# Side-chain swaps in an antibody Fv against acyl carrier protein

Target, acyl carrier protein: MSDVADRVRKIVVEHLGVEEDKVVEGASFIDDLGADSLDTVELVMAFEEEFGIEIPDDAAETIQSFGDAVKFIKEAS

Starting Fv: VH: QVQLQESGPGLVKPSETLSLTCTVSGFSETPALDHWVRQAPGKGLEWLGVIGGKTIRRYNTPFTSRLTISVDTSKNQFSLKLSSVTAADTAVYYCARQEPGYEEHWGQGTLVTVSS VL: EIVLTQSPDFQSVTPKEKVTITCRASQSVGDSLHWYQQKPDQSPKLLIKHATTLESGIPSRFSGSGSGTDFTLTINSLEAEDAATYYCQQYGTFPLTFGQGTKLEIK

Structure prediction before any mutation:
């Protein structure tokens, strides 16, 4: 797994049940991909497990889009 | 077949800290979200907060300054601490675990009375 | 915060009849709404998840409908064991909130 974006996209597609082509850089989990508040928490937990990282609570609040997630994970790796 | 059980003191003095533990047993699917909910006698349900994993916390607005939810993964437990309690905090306290697909498991609840 | 208003607060109903309970949200919650049943001295029991999906093990006489701000729980042929208090809960937006409850009694 060499591409962070591809791995994040797979998690989002599986968790939210959305089409892969909707998961673009600026796609908001809530506004564009149909996530609810519990989904956003579960996505962050899934990112932690996939990448073996810890996402602090204040950082988790700033992760609102696919691009936000990819950026954070790249910087934390 | 996940089972949850609340434990802790049934009586707490005003101004002190209410402390409860929820013990989770059985196989649990992940990721799971762990909630605390309370119900004052004769009243409706009130959501207190949720913990996701080790770091993520969301608290109901009136409780943000008094409530701490924590987890001990080695014991399969999560806990609630509510500081500076008054008689208004007298309630049955429930723990609940939400598994993927909105599957929920609730403890039986424990009554905590705040009284001198 | 999203306020959920249930109607009615209380209803006394004859067995075998249809019961309808409504839940209105102050803002849209999409489909992110659950229905719970609570009997005296028991924990809440999930009946309907995600507005319309019947929880496993729940009798088919229970159904949920609605989306956005207006939701309905229906009990098509009431049984004596359905005497309980019913709550809606939204999880579209933090904080999670419950409706005030609807108490059903059986005549």
């Amino acid at each position: 797994m060499s591409d962070v974006a591809d791995r994040v996209r797979k998690i989002v597609v599986e968790h939210l049940g959305v089409e892969e082509d909707k998961v673009v850089e600026g796609a908001s989990f809530i506004d564009d991909l149909g996530a609810d508040s519990l989904d956003t928490v579960e996505l962050v937990m899934a990112f932690e497990e996939e990448f073996g990282i810890e996402i602090p609570d204040d950082a988790a609040e700033t992760i609102q889009s696919f691009g936000d997630a990819v950026k954070f994970i790249k910087e934390a790796s | 077949q996940v089972q949850l059980q609340e434990s802790g003191p049934g009586l707490v003095k005003p101004s002190e800290t209410l402390s409860l533990t929820c013990t989770v047993s059985g196989f649990s699917e992940t990721p799971a979200l762990d909630h605390w909910v309370r119900q004052a006698p004769g009243k409706g349900l009130e959501w207190l907060g949720v913990i996701g994993g080790k770091t993520i916390r969301r608290y109901n607005t009136p409780f943000t300054s008094r409530l701490t939810i924590s987890v001990d993964t080695s014991k399969n437990q999560f806990s609630l601490k509510l500081s500076s309690v008054t008689a208004a905090d007298t309630a049955v306290y429930y723990c609940a675990r939400q598994e993927p697909g909105y599957e929920e498991h609730w403890g039986q609840g424990t009554l905590v009375t705040v009284s001198s | 915060e999203i306020v959920l208003t249930q109607s009615p607060d209380f209803q006394s109903v004859t067995p075998k009849e249809k019961v309808t309970i409504t839940c209105r949200a102050s803002q849209s919650v999409g489909d992110s709404l659950h229905w719970y049943q609570q009997k005296p001295d028991q924990s809440p029991k999930l009946l309907i998840k995600h507005a319309t999906t019947l929880e496993s093990g729940i009798p088919s006489r229970f159904s949920g409908s609605g989306s956005g701000t207006d939701f309905t729980l229906t009990i098509n042929s009431l049984e004596a064991e359905d005497a309980a208090t019913y709550y809606c809960q939204q999880y579209g937006t933090f904080p999670l909130t419950f409706g005030q409850g609807t108490k059903l009694e059986i005549k």

The site is a largely helical surface where hydrophobic L38, V41, V44 and M45 lie among acidic residues, including D36, E42 and D57. The light chain covers D36, S37 and L38, while the heavy chain extends from there to D57 and A60.

Binder residues carry H: or L: for the heavy or light chain, and unprefixed residues belong to the target. Numbering is sequential along each chain. Each trial makes one swap in the parent, the best design so far, and is ranked against it. All structures and outcomes are computed rather than measured, so real binding may differ.

## Trial 1: H:P31→I

H:P31→I, in CDR-H1, ranks higher than the starting design and becomes the parent. Proline rests against M45 alone, whereas isoleucine also reaches E42 and A46. Nearby, H:T30 gains a hydrogen bond to E49, and H:L33 loses contact with M45. The branched side chain probably covers this helix better, though removing proline may also let the loop adjust.

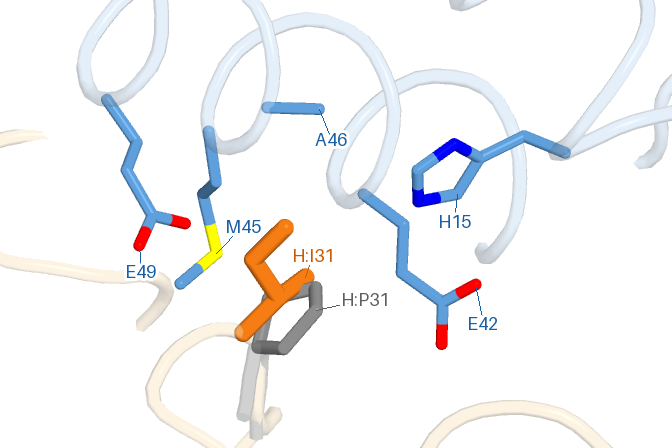
H:P31→I, with the old side chain in gray, the new one in orange, and target residues including E42, M45 and A46 in blue. Each close-up shows one of several predicted models, with close polar atoms joined by dashes; the text goes by what most predictions agree on, which may be fewer bonds.

## Trial 2: L:T93→S

In CDR-L3, L:T93→S ranks about level with the parent and is not kept. Threonine and serine each only graze S37, so the methyl group that distinguishes them appears to contribute little.

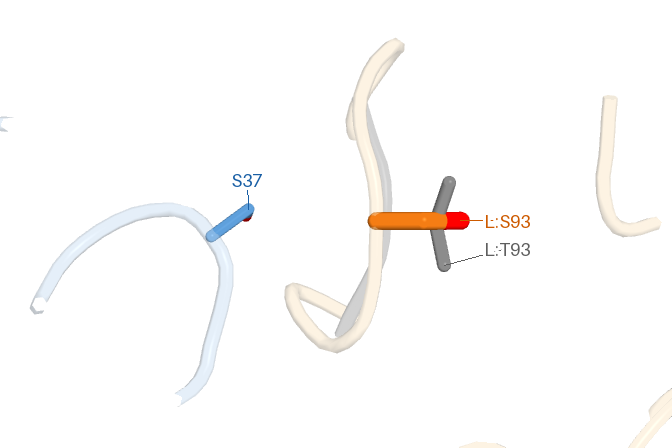
L:T93→S beside target S37.

## Trial 3: L:G30→R

With L:G30→R in CDR-L1, the design ranks higher, and the swap is carried forward. Glycine has no lasting contact with the target. Arginine hydrogen-bonds to the backbone of I30 and A35 and lies against G34. Its length and its guanidinium donors plausibly suit backbone carbonyls that were out of reach. Elsewhere, H:R58 gains packing and a salt bridge with E61, which may also help.

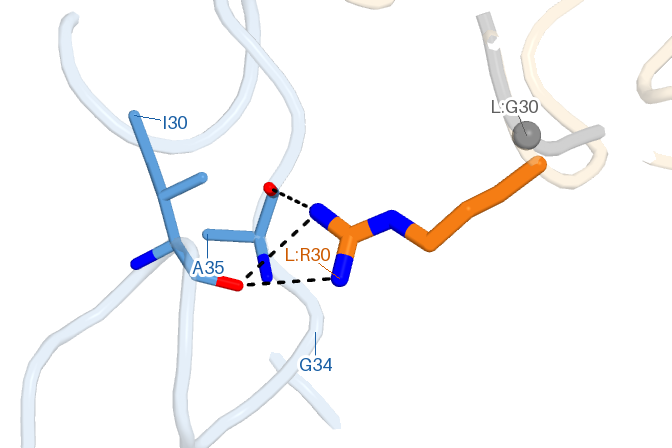
L:G30→R with target I30, G34 and A35.

## Trial 4: L:F94→T

The CDR-L3 swap L:F94→T ranks far lower. Phenylalanine covers S37, L38 and V41, while threonine merely brushes S37. The heavy chain also loses the H:T30 bond to E49 and the H:R58 contacts with E61. A small polar side chain seems unable to replace the ring over this hydrophobic patch.

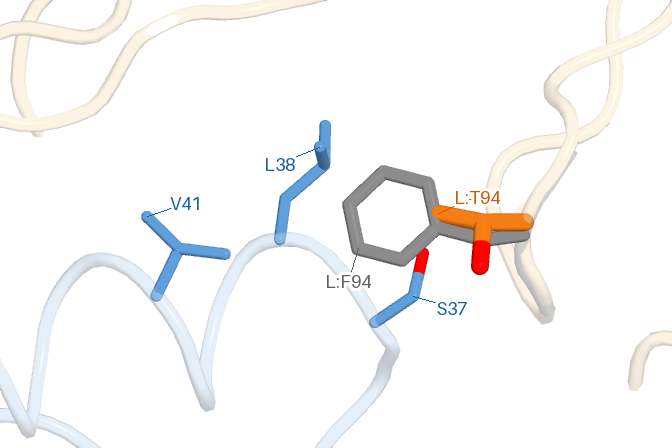
L:F94→T with target S37, L38 and V41.

## Trial 5: L:R30→I

L:R30→I ranks lower than the parent. The bonds to the I30 and A35 backbone disappear along with the G34 contact, and isoleucine finds no stable partner. The likely reason is that its side chain is shorter and cannot donate hydrogen bonds.

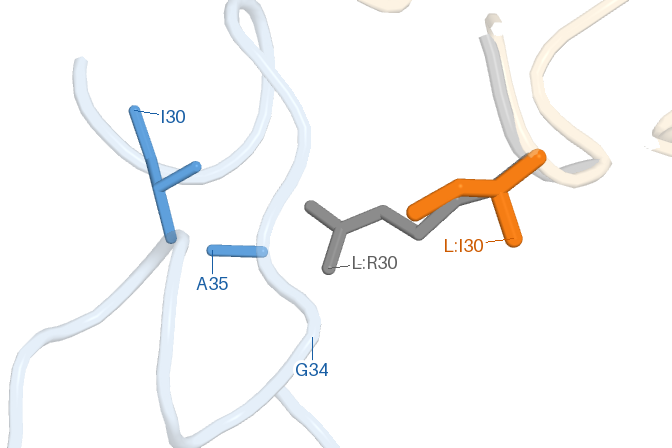
L:R30→I near target I30, G34 and A35.

## Trial 6: L:G92→S

The ranking is essentially unchanged by L:G92→S in CDR-L3, so the parent stays. Serine preserves glycine's main-chain hydrogen bond with the S37 backbone but adds no contact, and L:R30 loses its packing against G34. The backbone bond evidently does not require glycine.

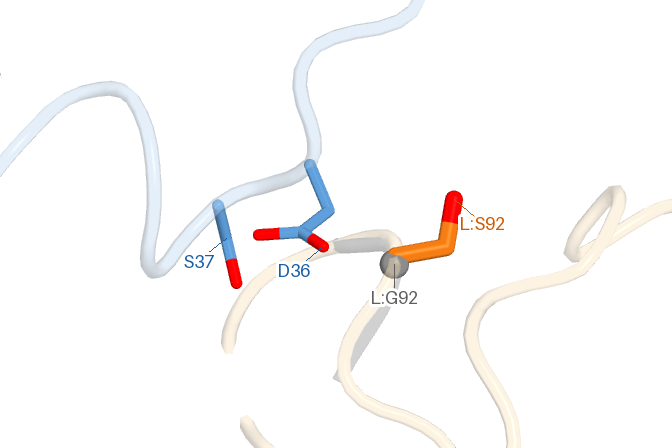
L:G92→S beside target D36 and S37.

## Trial 7: H:R58→K

H:R58→K, in CDR-H2, ranks lower. Lysine retains the salt bridges to D57 and E61 but not arginine's packing against E61. Also lost are the H:T30 bond to E49, the H:T55 contact with E54 and the H:R57 backbone bond to D57. Charge alone appears insufficient, and the broad guanidinium group may seat the loop better.

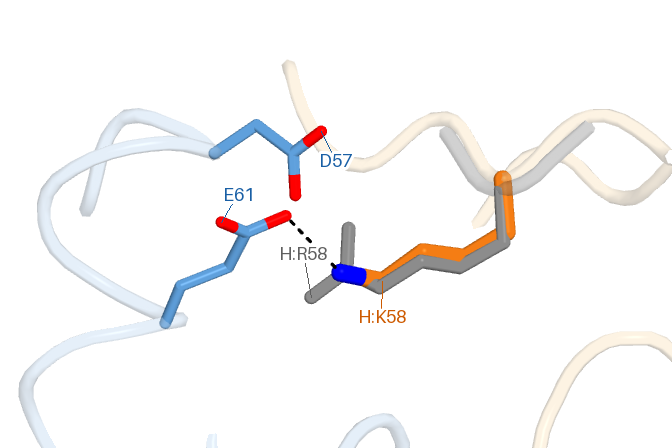
H:R58→K with target D57 and E61.

## Trial 8: H:L33→R

The design carrying H:L33→R in CDR-H1 ranks far lower. Like leucine, arginine contacts L38, V41 and E42, and it adds a salt bridge to E42 and a hydrogen bond to the L38 backbone. H:Y102 also gains contacts with L38 and D39. These gains do not explain the result. One possibility is that burying a larger, charged group beside L38 and V41 costs more than the new bonds return.

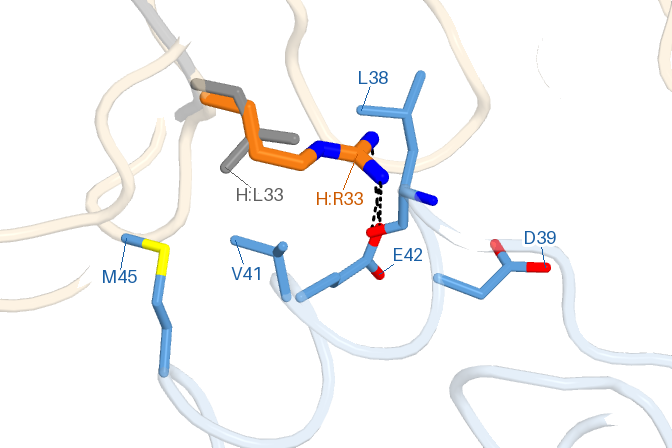
H:L33→R among target L38, V41 and E42.

## Trial 9: L:S32→R

In CDR-L1, L:S32→R ranks lower. Serine's hydrogen bond to D36 gives way to packing against D36 and salt bridges with D36 and D39, while H:Y102 picks up L38 and D39. However, L:R30 trades its bond to the I30 backbone for one to G34, and L:Y91 loses its backbone-to-backbone bond with S37. Accommodating arginine may disturb its neighbours enough to outweigh the charge pairing.

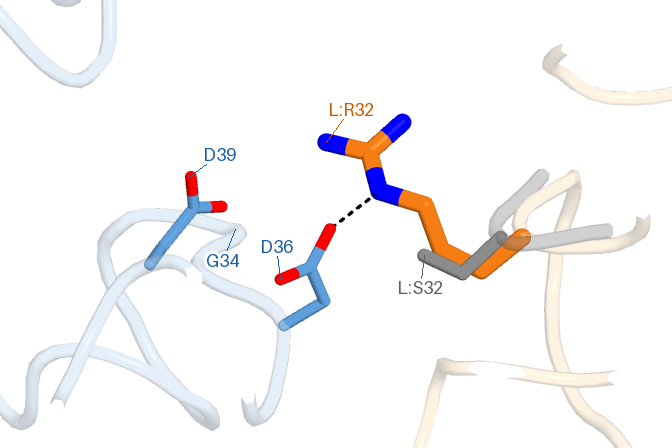
L:S32→R with target G34, D36 and D39.

## Trial 10: L:R30→W

L:R30→W yields a lower-ranking design. Tryptophan keeps none of arginine's contacts with I30, G34 and A35 and settles nowhere else on the target. L:S32 also loses its bond to D36. Taken with isoleucine, this suggests that the position rewards flexible polar reach over hydrophobic bulk.

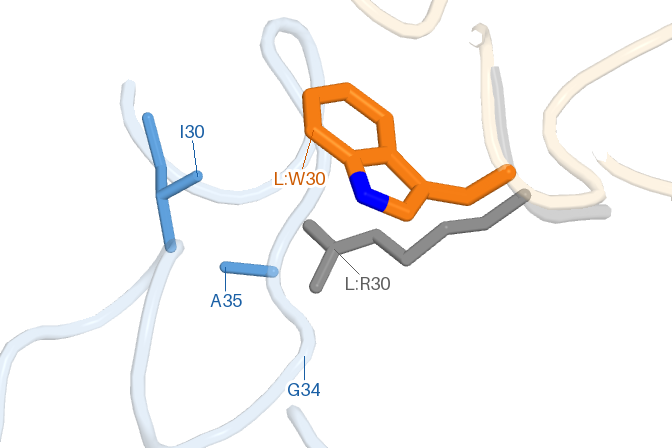
L:R30→W near target I30, G34 and A35.

## Trial 11: H:I31→Y

With H:I31→Y, the design ranks lower. Tyrosine retains M45 and A46 and extends to H15 and E49, but it gives up E42, and H:T30 no longer bonds to E49. Since isoleucine outranks both proline and tyrosine, a medium-sized branched side chain seems the better fit to this helix.

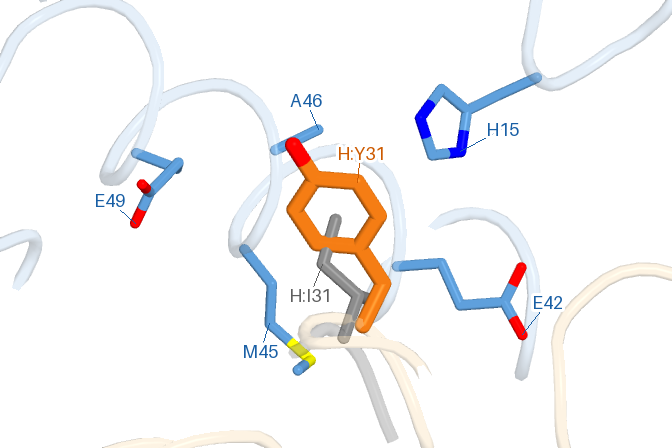
H:I31→Y with target H15, E42, M45, A46 and E49.

## Trial 12: H:G52→F

H:G52→F, in CDR-H2, ranks far lower than the parent. Glycine scarcely meets V41 and M45, and phenylalanine packs against them. Contacts also appear between H:I56 and D57 and between L:S32 and D36. CDR-H1, however, loses ground: H:T30 parts from E49, H:I31 from E42 and H:L33 from L38. The ring probably wedges into too small a space and displaces that loop.

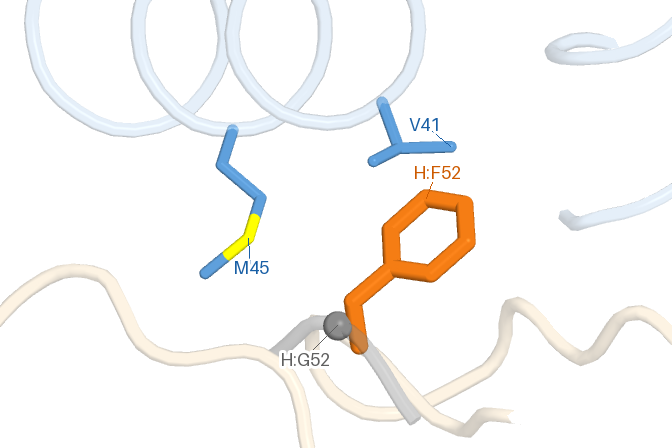
H:G52→F beside target V41 and M45.

## Trial 13: H:Q98→H

The CDR-H3 swap H:Q98→H ranks about the same and is not adopted. In this parent, glutamine lies against L38. Histidine does likewise and adds a hydrogen bond to E42, while L:R30 loses its G34 contact. These differences may be minor or may cancel.

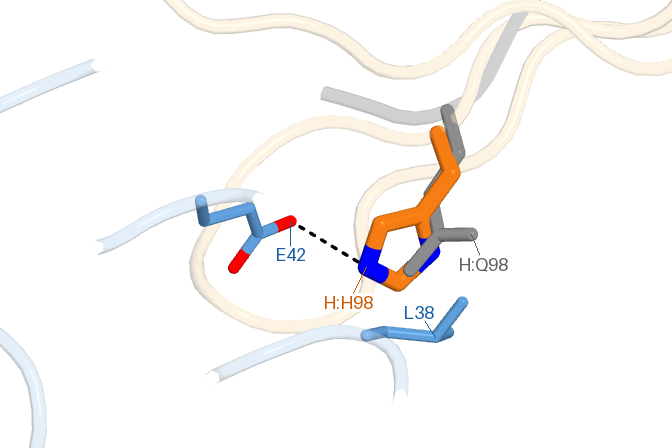
H:Q98→H with target L38 and E42.

## Trial 14: H:I56→Y

A far lower rank follows H:I56→Y in CDR-H2. Isoleucine fits against V41, V44 and A60, whereas tyrosine misses V44. Although L:S32 gains packing against D36, the H:T30 bond to E49, the H:T55 contact with E54 and the H:R57 backbone bond to D57 all go. The ring is likely too large for this hydrophobic spot and shifts the loop.

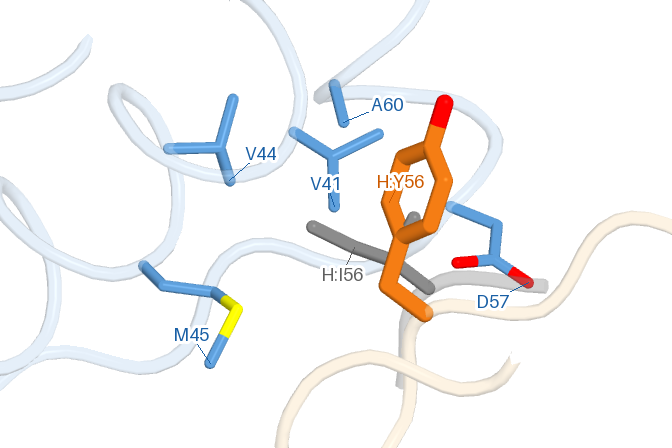
H:I56→Y with target V41, V44, D57 and A60.

## Trial 15: H:I56→N

At the same position, H:I56→N ranks lower. Asparagine keeps V44 and hydrogen-bonds to E48 but leaves V41 and A60. H:R57 takes over the D57 salt bridge from H:R58, while H:T30 loses E49 and H:T55 loses E54. The drop is smaller than with tyrosine, suggesting that excess bulk costs more here than polarity does.

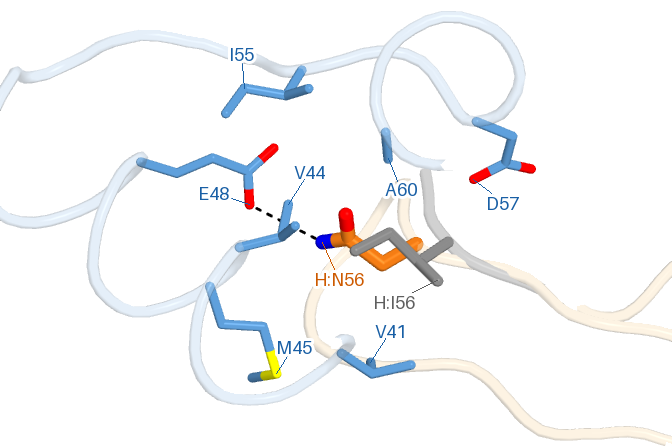
H:I56→N with target V41, V44, E48 and A60.

## Trial 16: H:L33→W

H:L33→W ranks far lower. Tryptophan keeps leucine's contacts with L38, V41 and E42, adds M45 and bonds to the L38 backbone. Around it, H:P100 gains packing against E42 and L:S32 against D36, but H:I31 loses E42, H:Y102 loses its D36 bond and L:R30 loses G34. As both arginine and tryptophan fare poorly, the space seems sized for leucine.

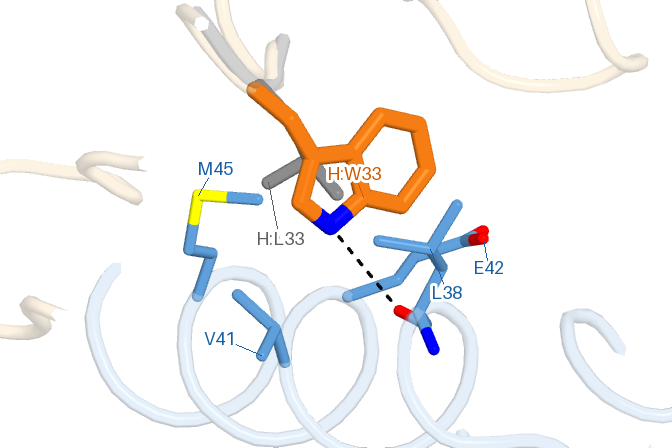
H:L33→W among target L38, V41, E42 and M45.

## Trial 17: L:G92→Q

L:G92→Q ranks higher and becomes the parent. Glutamine keeps the backbone bond with S37 and adds packing against D36, although L:S32 loses its D36 bond and L:R30 its G34 contact. Serine made no difference here, so the benefit plausibly comes from a side chain long enough to lie along D36.

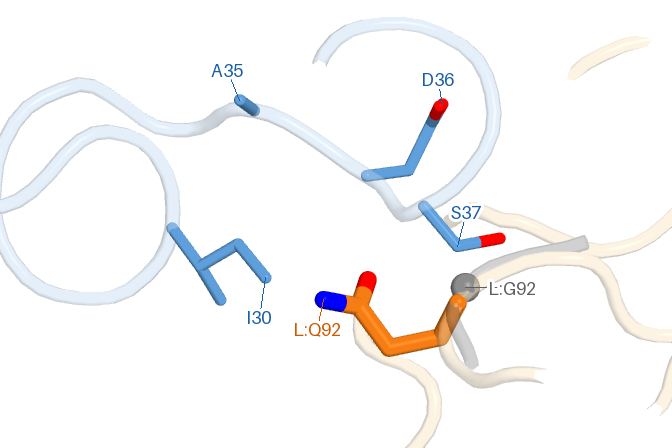
L:G92→Q with target I30, A35, D36 and S37.

## The design with H:P31→I, L:G30→R and L:G92→Q

The best design overall combines these three swaps. It ranks far higher than the start, and its interface is predicted with confidence.

Final Fv: VH: QVQLQESGPGLVKPSETLSLTCTVSGFSETIALDHWVRQAPGKGLEWLGVIGGKTIRRYNTPFTSRLTISVDTSKNQFSLKLSSVTAADTAVYYCARQEPGYEEHWGQGTLVTVSS VL: EIVLTQSPDFQSVTPKEKVTITCRASQSVRDSLHWYQQKPDQSPKLLIKHATTLESGIPSRFSGSGSGTDFTLTINSLEAEDAATYYCQQYQTFPLTFGQGTKLEIK

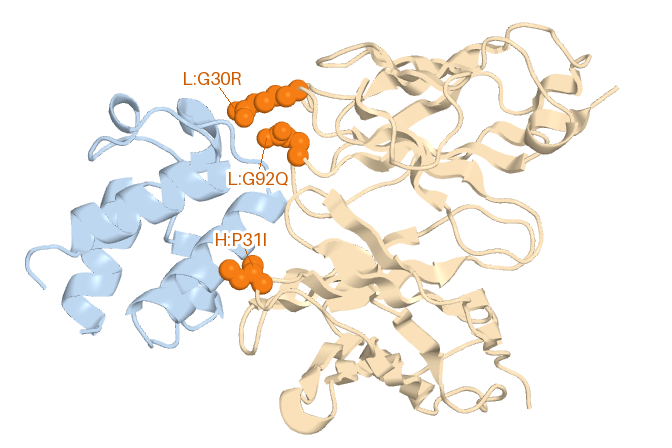
The whole final complex, with the target in pale blue, the binder in pale orange and the side chains that differ from the start as orange spheres.

## What the target wants from a binder

The predictions favor closely fitted nonpolar side chains at the centre of the site. H:L33 and L:F94 cover L38 and V41, H:I56 meets V41, V44 and A60, and H:I31 spans E42, M45 and A46. Medium-sized aliphatic residues suit those heavy-chain positions, while L:94 prefers its aromatic ring to threonine. H:T55, H:R57, H:Y102, L:Y91 and L:L96 complete the modelled interface, but their preferences are untested.

Around this centre, the predictions favor long polar side chains: arginine at L:30 to reach the target backbone near I30, arginine at H:58 to pair with D57 and E61, and glutamine at L:92 to lie against D36 while its backbone holds S37.

They disfavor bulky replacements at H:31, H:33, H:52 and H:56, small polar ones at H:56 and L:94, and hydrophobic ones at L:30. Although the target is acidic, arginine at H:33 or L:32 ranks lower despite new salt bridges. An added contact appears to improve predicted binding only where the side chain also fits among its neighbours.